# Side-chain recognition between an antibody Fv and a RelE/ParE toxin

The target, a type II toxin-antitoxin system RelE/ParE family toxin from Flavobacteriaceae: MVRTIRWTSRADRIFTEILEFYYRSTKSKSYSRKLNREIDEVLELIKIYPFLGMPSDVAYTRVFVSGHFKIFYEVKPDEIVVQLVWDTRQDPEKFPLT

The starting Fv, numbered sequentially along each chain: VH: EVKLEESGGGLVQPGGSMKLSCAASGFSLSLFTIDWVRQSPEKGLEWVAEIDTEGENYAIHYAESVKGRFTVSRDDSKSSVYLQMNSLRAEDTGIYYCSGQYGLYWGQGTLVTVSA VL: QVVLTQSPGIMSASPGEKVTITCSASSSLSEMYWFQQKPGTSPKLWIYSTSNLASGVPARFRGSGSGTSYSLTISRMEAEDAATYYCQQFYSYPWTFGGGTKLEIK

The two are predicted to dock like this:
């Protein structure tokens, strides 16, 4: 069965902030659109291979490393829950998951 | 669709050098960890080297049998990964594959023959 | 390094027969990967994270195991299943493969 993608409120907000950061810093939507497409492509891959991401230190959460991002997600019977899209260029002390 | 294609194989004498290329298309190479895997009748499939993405700080790992002799590198702007092989030995003979994202994608392989 | 020992090295099975291929690890692992290879072609991901079938793999295949003991099972052998099967671990560097099991059709 094909799972759907669901974003937590926090994951959606943080990813939006990442896209806005790159829009402001590059003064163009080009890079932000590229990142969005790449994340969408990786999430489609995770729907096909939900357990290809590695187990993480966060309970029930797997991590898929792609480019300079780490995608933290949970596999449920009918959905993939995106818990965080982490930009590894950021300060590690700001990492929001326990 | 992701495609990987190896090139640069051929015949080389023991002690010689050779550089293999792995070209990616249909996806951004910057998204994927790339591994080199070789195959011979004597040893079957043998992992050779890995180069990670920026998310893993471009970490590089080698099999003990090739450390100090082989160097892996990536050039994301050319959508390519390279394997520089120096001080080649007969036991390095085999088909060399590039493999993406922990075996999800494989190229067709390129034959390397190390023989006097 | 983790040594993977596959058994048997080679076997034959008649159509419809149940096939089991084993992979033993020299130390405990969290999961196992399996690849199918036919002559003249590249390996293909077959089973990942121990028990998950790769896209397009027939449902007659099953992966199982934990710790140091893993297996690939075919519930009913078909002619197209004749191939060499390799196990591989991604638990501890260096990544290692099993020696392969060549499965032939009778």
């Amino acid at each position: 069965m094909v799972r759907t993608i669901r974003w937590t409120s926090r994951a959606d907000r943080i990813f939006t902030e990442i896209l806005e950061f790159y829009y402001r810093s590059t003064k163009s939507k080009s890079y932000s659109r590229k990142l969005n497409r790449e994340i969408d492509e990786v999430l489609e891959l995770i729907k096909i291979y939900p357990f290809l991401g590695m187990p993480s230190d966060v309970a029930y959460t797997r991590v898929f490393v792609s480019g300079h991002f780490k995608i933290f997600y949970e596999v449920k019977p009918d959905e993939i829950v995106v818990q965080l899209v982490w930009d590894t260029r950021q300060d590690p002390e700001k990492f929001p998951l326990t | 669709e992701v495609k990987l294609e190896e090139s640069g194989g051929g015949l080389v004498q023991p002690g010689g050098s050779m550089k293999l290329s792995c070209a990616a298309s249909g996806f951004s190479l910057s998204l994927f960890t790339i591994d080199w895997v070789r195959q011979s009748p004597e040893k079957g499939l043998e992992w050779v080297a890995e180069i990670d993405t920026e998310g893993e700080n471009y970490a590089i790992h080698y099999a003990e049998s090739v450390k100090g002799r082989f160097t892996v590198s990536r050039d994301d702007s050319k959508s390519s990964v390279y394997l520089q092989m120096n001080s080649l030995r007969a036991e390095d003979t085999g088909i060399y594959y590039c493999s993406g994202q922990y075996g999800l994608y494989w190229g067709q392989g390129t034959l390397v023959t190390v023989s006097a | 390094q983790v040594v993977l020992t596959q058994s048997p090295g080679i076997m034959s099975a008649s159509p419809g027969e149940k096939v089991t291929i084993t992979c033993s690890a020299s130390s405990s692992l969290s999961e196992m990967y399996w690849f199918q290879q036919k002559p003249g072609t590249s390996p293909k991901l077959w089973i990942y994270s121990t028990s998950n079938l790769a896209s397009g793999v027939p449902a007659r295949f099953r992966g199982s195991g934990s710790g140091t003991s893993y297996s690939l099972t075919i519930s009913r052998m078909e002619a197209e299943d004749a191939a060499t099967y390799y196990c591989q671990q991604f638990y501890s560097y260096p990544w290692t493969f099993g020696g392969g099991t060549k499965l032939e059709i009778k």

Every structure and effect on binding described here was computed, not measured.

## Variant 1

The variant combining VH Glu56 to Ile and VL Asn52 to Val was predicted to bind far less tightly than the starting Fv, which remained the working design. The original polar side chains had rested against target Val65 and Phe51, respectively. Their branched, nonpolar replacements yielded no reliable model of the complex, leaving the cause open.

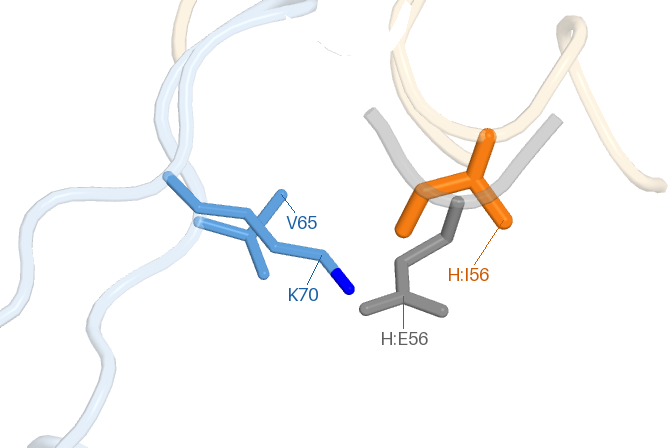
VH Glu56 to Ile near target Val65 and Lys70, with the old side chain gray, the new one orange and target residues blue. Dashes in these pictures mark polar contacts in a single prediction; the discussion ignores those that don't recur across predictions.

## Variant 2

With VH Glu56 to Gly and VL Ser55 to Gly, the modelled interaction was disfavoured. VL Gly55 kept the backbone hydrogen bond to target Tyr49, but VH Gly56 only grazed target Val65. Lost packing or glycine's greater flexibility may have been responsible.

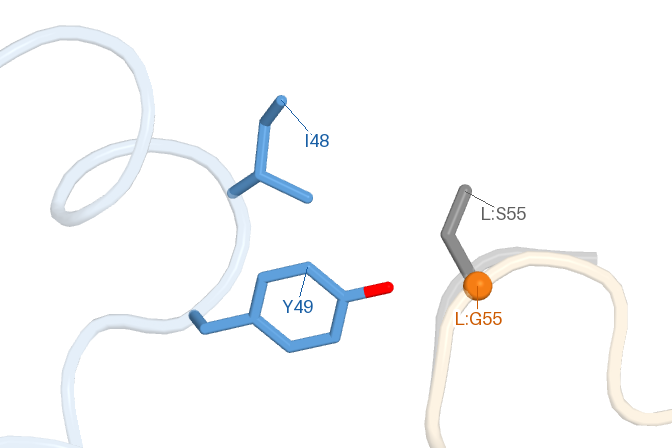
VL Ser55 to Gly beside target Ile48 and Tyr49.

## Variant 3

Together, VH Ser28 to Asn, Ser30 to Thr and Tyr105 to Ala greatly weakened predicted affinity. VH Asn28 gained a hydrogen bond to target Glu38. However, VH residue 30 lost its backbone hydrogen bond with target Gly67, and VH residue 105 its faint contact with target Leu45.

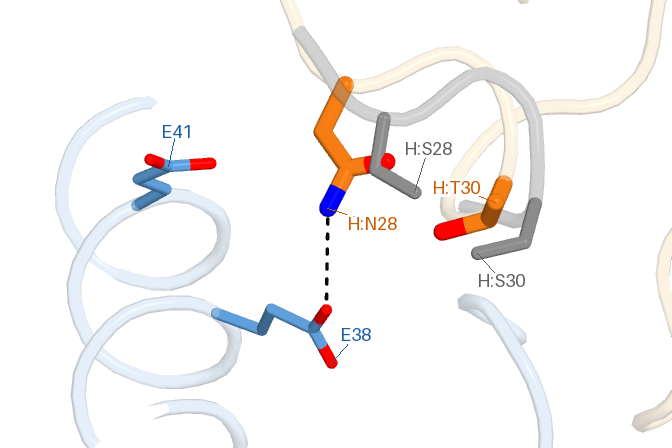
VH Ser30 to Thr and Ser28 to Asn near target Glu38 and Glu41.

## Variant 4

The variant carrying VH Thr53 to Asn and VL Tyr48 to Ile was expected to bind much less tightly than the working design. VH Thr53 had hydrogen-bonded to the backbone of target Gly67, while the framework residue VL Tyr48 lay against target Tyr49, Phe51 and Leu52. No dependable structure emerged, although removing a ring from that aromatic cluster was plausibly costly.

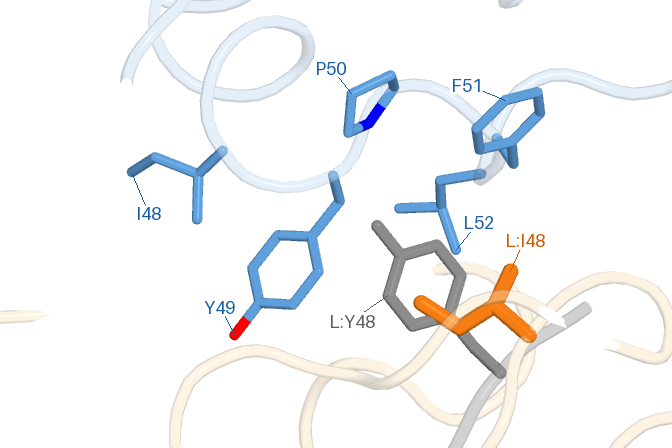
VL Tyr48 to Ile beside target Tyr49, Phe51 and Leu52.

## Variant 5

Under VH Ser28 to His and Leu31 to Tyr, both in CDR-H1, binding was predicted to be disfavoured. VH His28 made no lasting contact, and the bulkier VH Tyr31 still met target Glu38 but lost the backbone hydrogen bond to target Ser66. The salt bridge from VH Glu54 to target Arg89 also disappeared, as did the bond from VL Ser55 to target Tyr49.

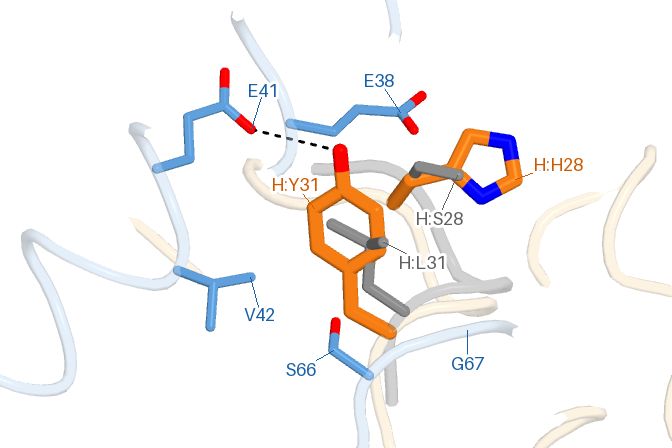
VH Leu31 to Tyr and Ser28 to His near target Glu38, Glu41 and Ser66.

## Variant 6

VH Ser28 to Thr and Thr53 to Val improved predicted affinity, and both entered the working design. Where serine had only brushed target Glu38, VH Thr28 packed against it and hydrogen-bonded to target Glu41 through backbone and side chain. VH Val53, with a methyl replacing the hydroxyl, traded its hydrogen bond to target Gly67 for added packing against target Val65. VH Leu31 also gained packing against target Glu41 and Ser66. Neither edit could be credited alone.

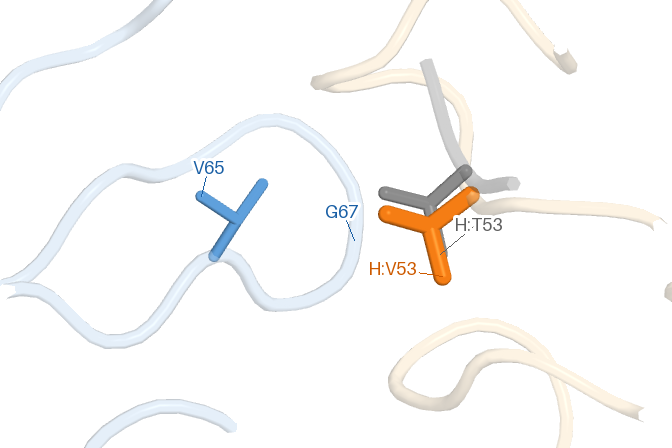
VH Thr53 to Val beside target Val65 and Gly67.

## Variant 7

The variant with VH Leu31 to Ile and VL Ser49 to Leu was computed to bind far less tightly than the new working design. VH Leu31 had nestled among target Glu38, Glu41, Val42 and Ser66, whereas VL Ser49 scarcely reached target Phe51 and Arg62. Altered branching or added bulk might have spoiled the fit, but no trustworthy model showed how.

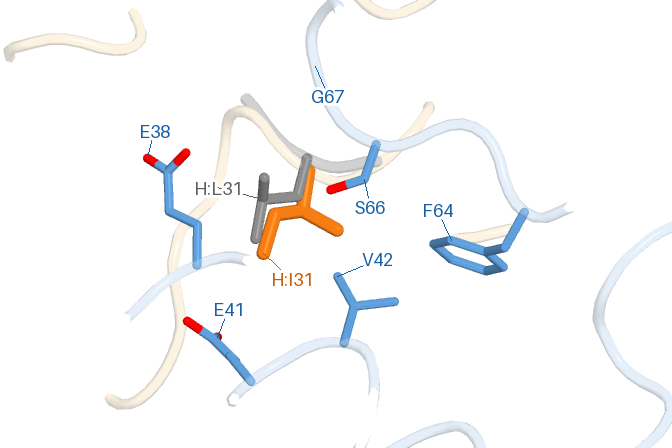
VH Leu31 to Ile among target Glu38, Glu41, Val42 and Ser66.

## Variant 8

With VH Tyr105 to Arg and VL Tyr48 to Phe, the computed interaction was disfavoured. VH residue 105 stayed in marginal contact with target Leu45. VL Phe48 retained target Tyr49 and Phe51 but lost Leu52, and VL Ser55 lost its bond to target Tyr49. The hydroxyl of VL Tyr48 may therefore have helped seat this region.

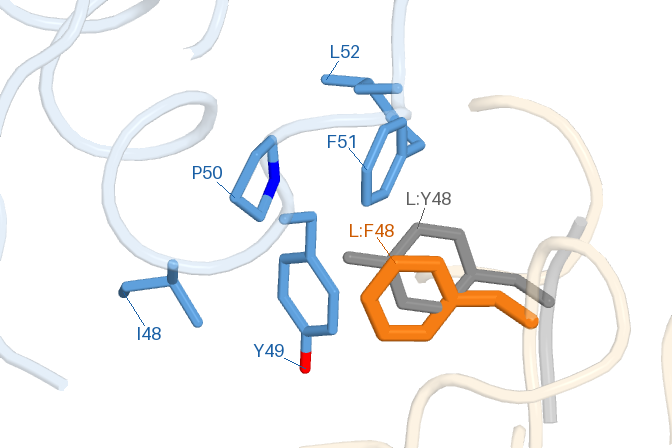
VL Tyr48 to Phe beside target Tyr49, Phe51 and Leu52.

## Variant 9

VH Thr33 to Leu and Ile34 to Met raised predicted affinity and were carried forward. Neither CDR-H1 position held a steady target contact before or after, so the effect was presumably indirect. In CDR-H3, VH Tyr102 recovered the packing against target Met54 seen in the starting Fv.

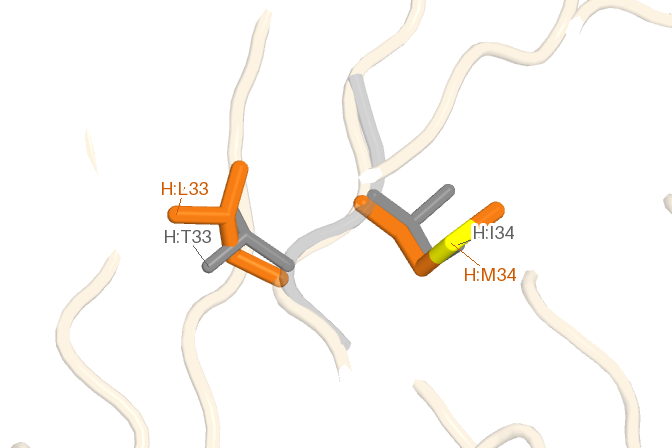
VH Thr33 to Leu and Ile34 to Met, with no target residue close enough to draw.

## Variant 10

The variant pairing VH Thr28 to Gly with VL Glu31 to Lys was predicted to bind far less tightly than the working design. It could not be placed reliably on the target. Glycine removed the side chain that engaged target Glu38 and Glu41, while lysine put a possibly repulsive positive charge near target Arg62.

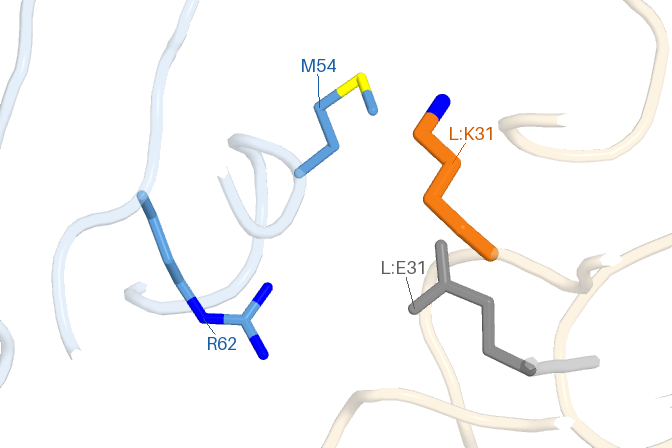
VL Glu31 to Lys near target Met54 and Arg62.

## Variant 11

Under VH Leu31 to Phe, VH Gln101 to Asp and VL Asn52 to Asp, modelled binding was strongly disfavoured. VH Gln101 and VL Asn52 had leaned on target Phe64 and Phe51, respectively. The new geometry was uncertain, but burying carboxylates against those rings, or crowding the site of VH Leu31, could have carried a penalty.

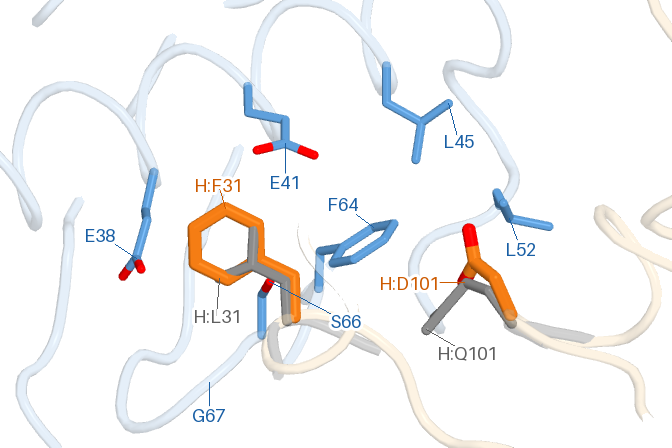
VH Leu31 to Phe and Gln101 to Asp, overlaid on the working design's pose near target Glu38, Phe64 and Ser66.

## Variant 12

VH Phe32 to Tyr, VH Asp52 to Lys and VL Leu29 to Val improved computed affinity, and all joined the working design. VH Tyr32 preserved the ring's packing against target Leu45 and Phe64 while adding a hydrogen bond to target Glu41. That bond offered a likely explanation, since the other two positions made no steady target contact, but its contribution was not isolated.

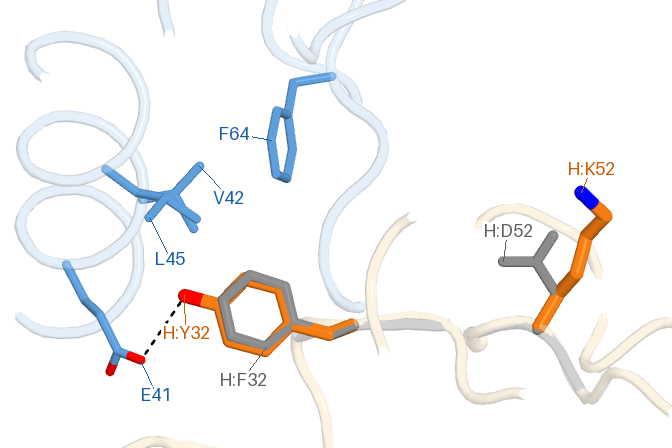
VH Phe32 to Tyr and Asp52 to Lys, with target Glu41, Leu45 and Phe64.

## Variant 13

The variant bearing VH Gly55 to Asn, VH Gln101 to Phe and VL Glu31 to Val was expected to bind less tightly than the working design. VH Asn55 added packing against target Gly67, His68 and Thr88 and a hydrogen bond to the target Phe69 backbone, while VH Phe101 reached target Leu52. Losses perhaps outweighed these gains: VH Thr28 ceased packing against target Glu38, VH Leu31 drew back from target Val42 and Ser66, and VL residue 31 no longer brushed target Met54.

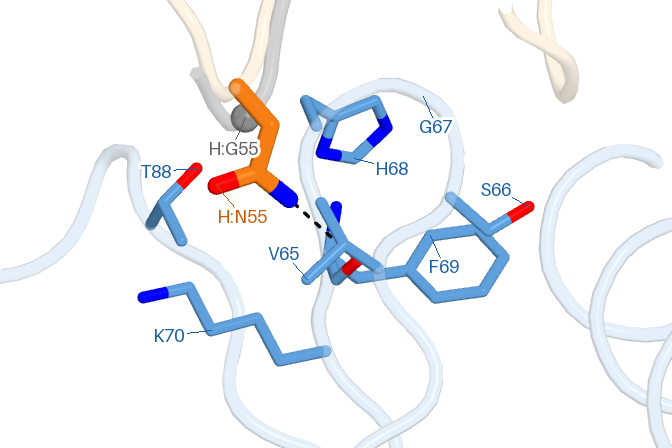
VH Gly55 to Asn near target Gly67, His68, Phe69 and Thr88.

## Variant 14

With VH Leu31 to Gln and VL Ser49 to Gly, the predicted interaction was disfavoured. VH Gln31 hydrogen-bonded to target Glu38 and Ser66 but lacked leucine's broad packing, and VL Gly49 lost serine's faint contacts. VH Thr28 and Tyr32 each lost a hydrogen bond to target Glu41. A salt bridge from VL Glu31 to target Arg62 apparently could not compensate.

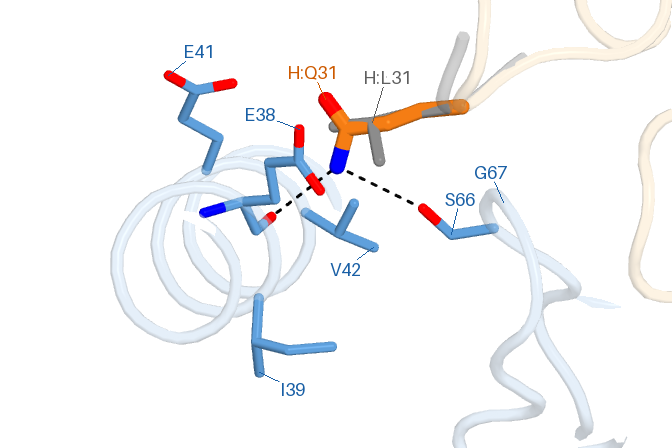
VH Leu31 to Gln among target Glu38, Glu41, Val42 and Ser66.

## Variant 15

VH Phe27 to Asp and VL Tyr33 to Arg sharply weakened predicted affinity. VH Asp27 pressed a negative charge against target Glu41, which phenylalanine had only skimmed. Repulsion may explain why VH Thr28 and Leu31 also lost contacts along that helix. VL Arg33 still grazed target Leu52 but no longer Met54.

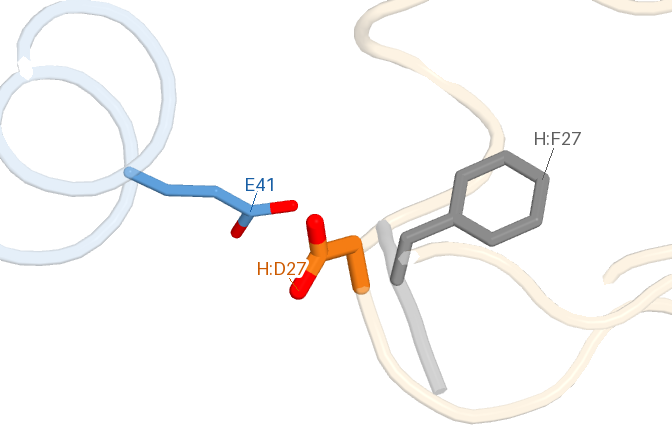
VH Phe27 to Asp beside target Glu41.

## Variant 16

The variant with VH Tyr32 to Lys and Leu104 to Phe was computed to bind far less tightly than the working design. Both original residues had covered target Leu45, with VH Leu104 also meeting target Tyr49 and Leu52. No convincing complex emerged, but this hydrophobic patch may have tolerated charge or extra bulk poorly.

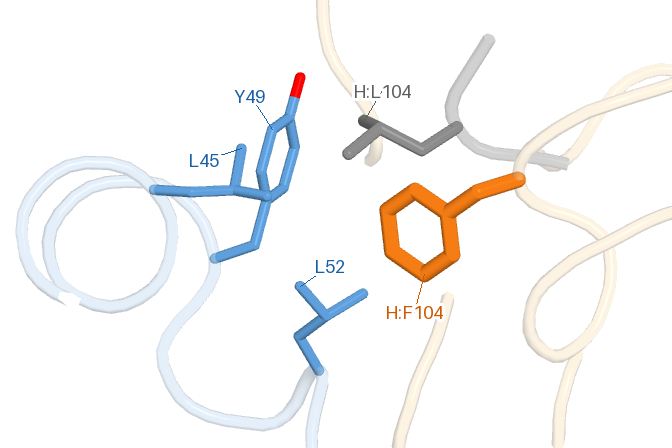
VH Leu104 to Phe near target Leu45, Tyr49 and Leu52.

## Variant 17

Under VH Gln101 to Trp and Tyr102 to Glu, the modelled interaction was heavily disfavoured. VH Trp101 extended beyond target Phe64 to Leu45 and Leu52, possibly displacing VH Leu104, which lost target Leu52. The charged VH Glu102 abandoned the nonpolar contact with target Met54.

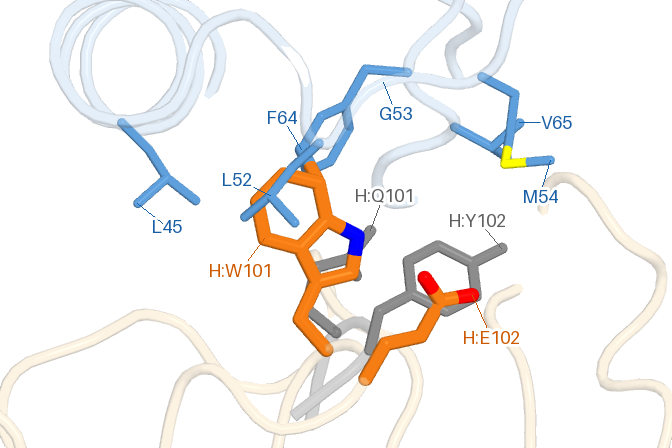
VH Gln101 to Trp and Tyr102 to Glu near target Leu45, Leu52, Met54 and Phe64.

## Variant 18

VH Tyr32 to Trp and VL Tyr48 to His greatly reduced predicted affinity. VH Trp32 reached target Val42 but forfeited the hydrogen bond to target Glu41, and neighbouring VH Thr28 and Leu31 lost helix packing, suggesting crowding. The smaller VL His48 lost target Leu52, although VL Glu31 gained a salt bridge to target Arg62 and VL Ser49 settled against target Phe51.

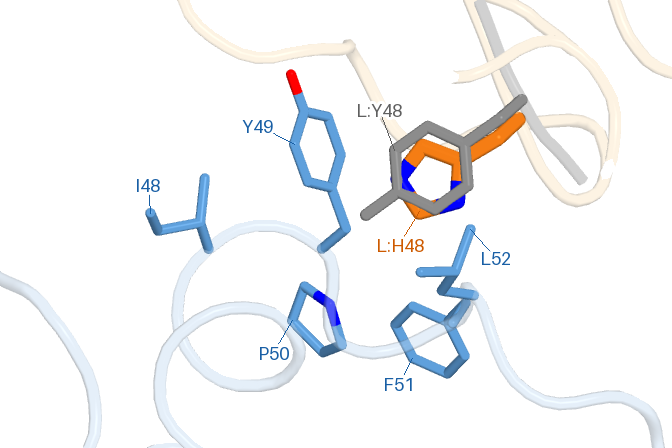
VL Tyr48 to His beside target Tyr49, Phe51 and Leu52.

## The resulting design

Variant 12 was the best overall, with far stronger predicted binding than the starting Fv. It carried VH Ser28 to Thr, Phe32 to Tyr, Thr33 to Leu, Ile34 to Met, Asp52 to Lys and Thr53 to Val, plus VL Leu29 to Val.

Its sequence: VH: EVKLEESGGGLVQPGGSMKLSCAASGFTLSLYLMDWVRQSPEKGLEWVAEIKVEGENYAIHYAESVKGRFTVSRDDSKSSVYLQMNSLRAEDTGIYYCSGQYGLYWGQGTLVTVSA VL: QVVLTQSPGIMSASPGEKVTITCSASSSVSEMYWFQQKPGTSPKLWIYSTSNLASGVPARFRGSGSGTSYSLTISRMEAEDAATYYCQQFYSYPWTFGGGTKLEIK

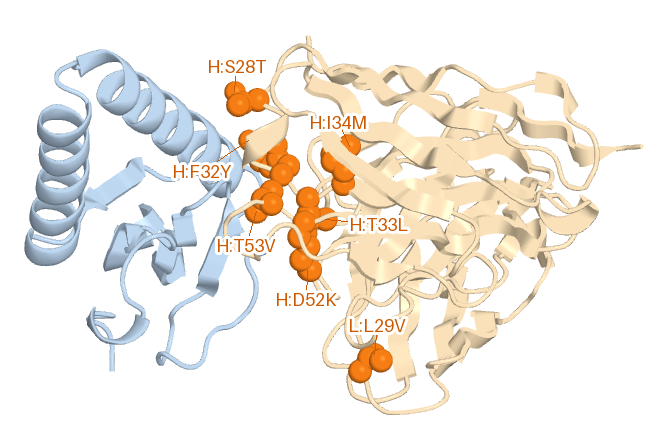
The final complex, with the target pale blue, the binder pale orange and side chains differing from the start as orange spheres.

## What the target wanted

Along the target helix bearing Glu38, Glu41 and Leu45, the predictions favoured uncharged hydrogen-bond donors, VH Thr28 and Tyr32, around a closely packed VH Leu31. Around target Val65 to His68, they favoured a small hydrophobe at VH residue 53 and retention of VH Gly55, Glu56 and Glu54, the last pairing with target Arg89. The target's hydrophobic surface was best covered by VH Gln101, Tyr102 and Leu104 with VL Tyr48 and Asn52, supported by the backbone bond from VL Ser55.

Because edits always came in groups, these preferences remained inferences. The predictions argued against replacing VH Leu31 or VL Tyr48, placing like charges near target Glu41 or Arg62, putting charges against the hydrophobic surface, and enlarging side chains at the expense of their neighbours' contacts.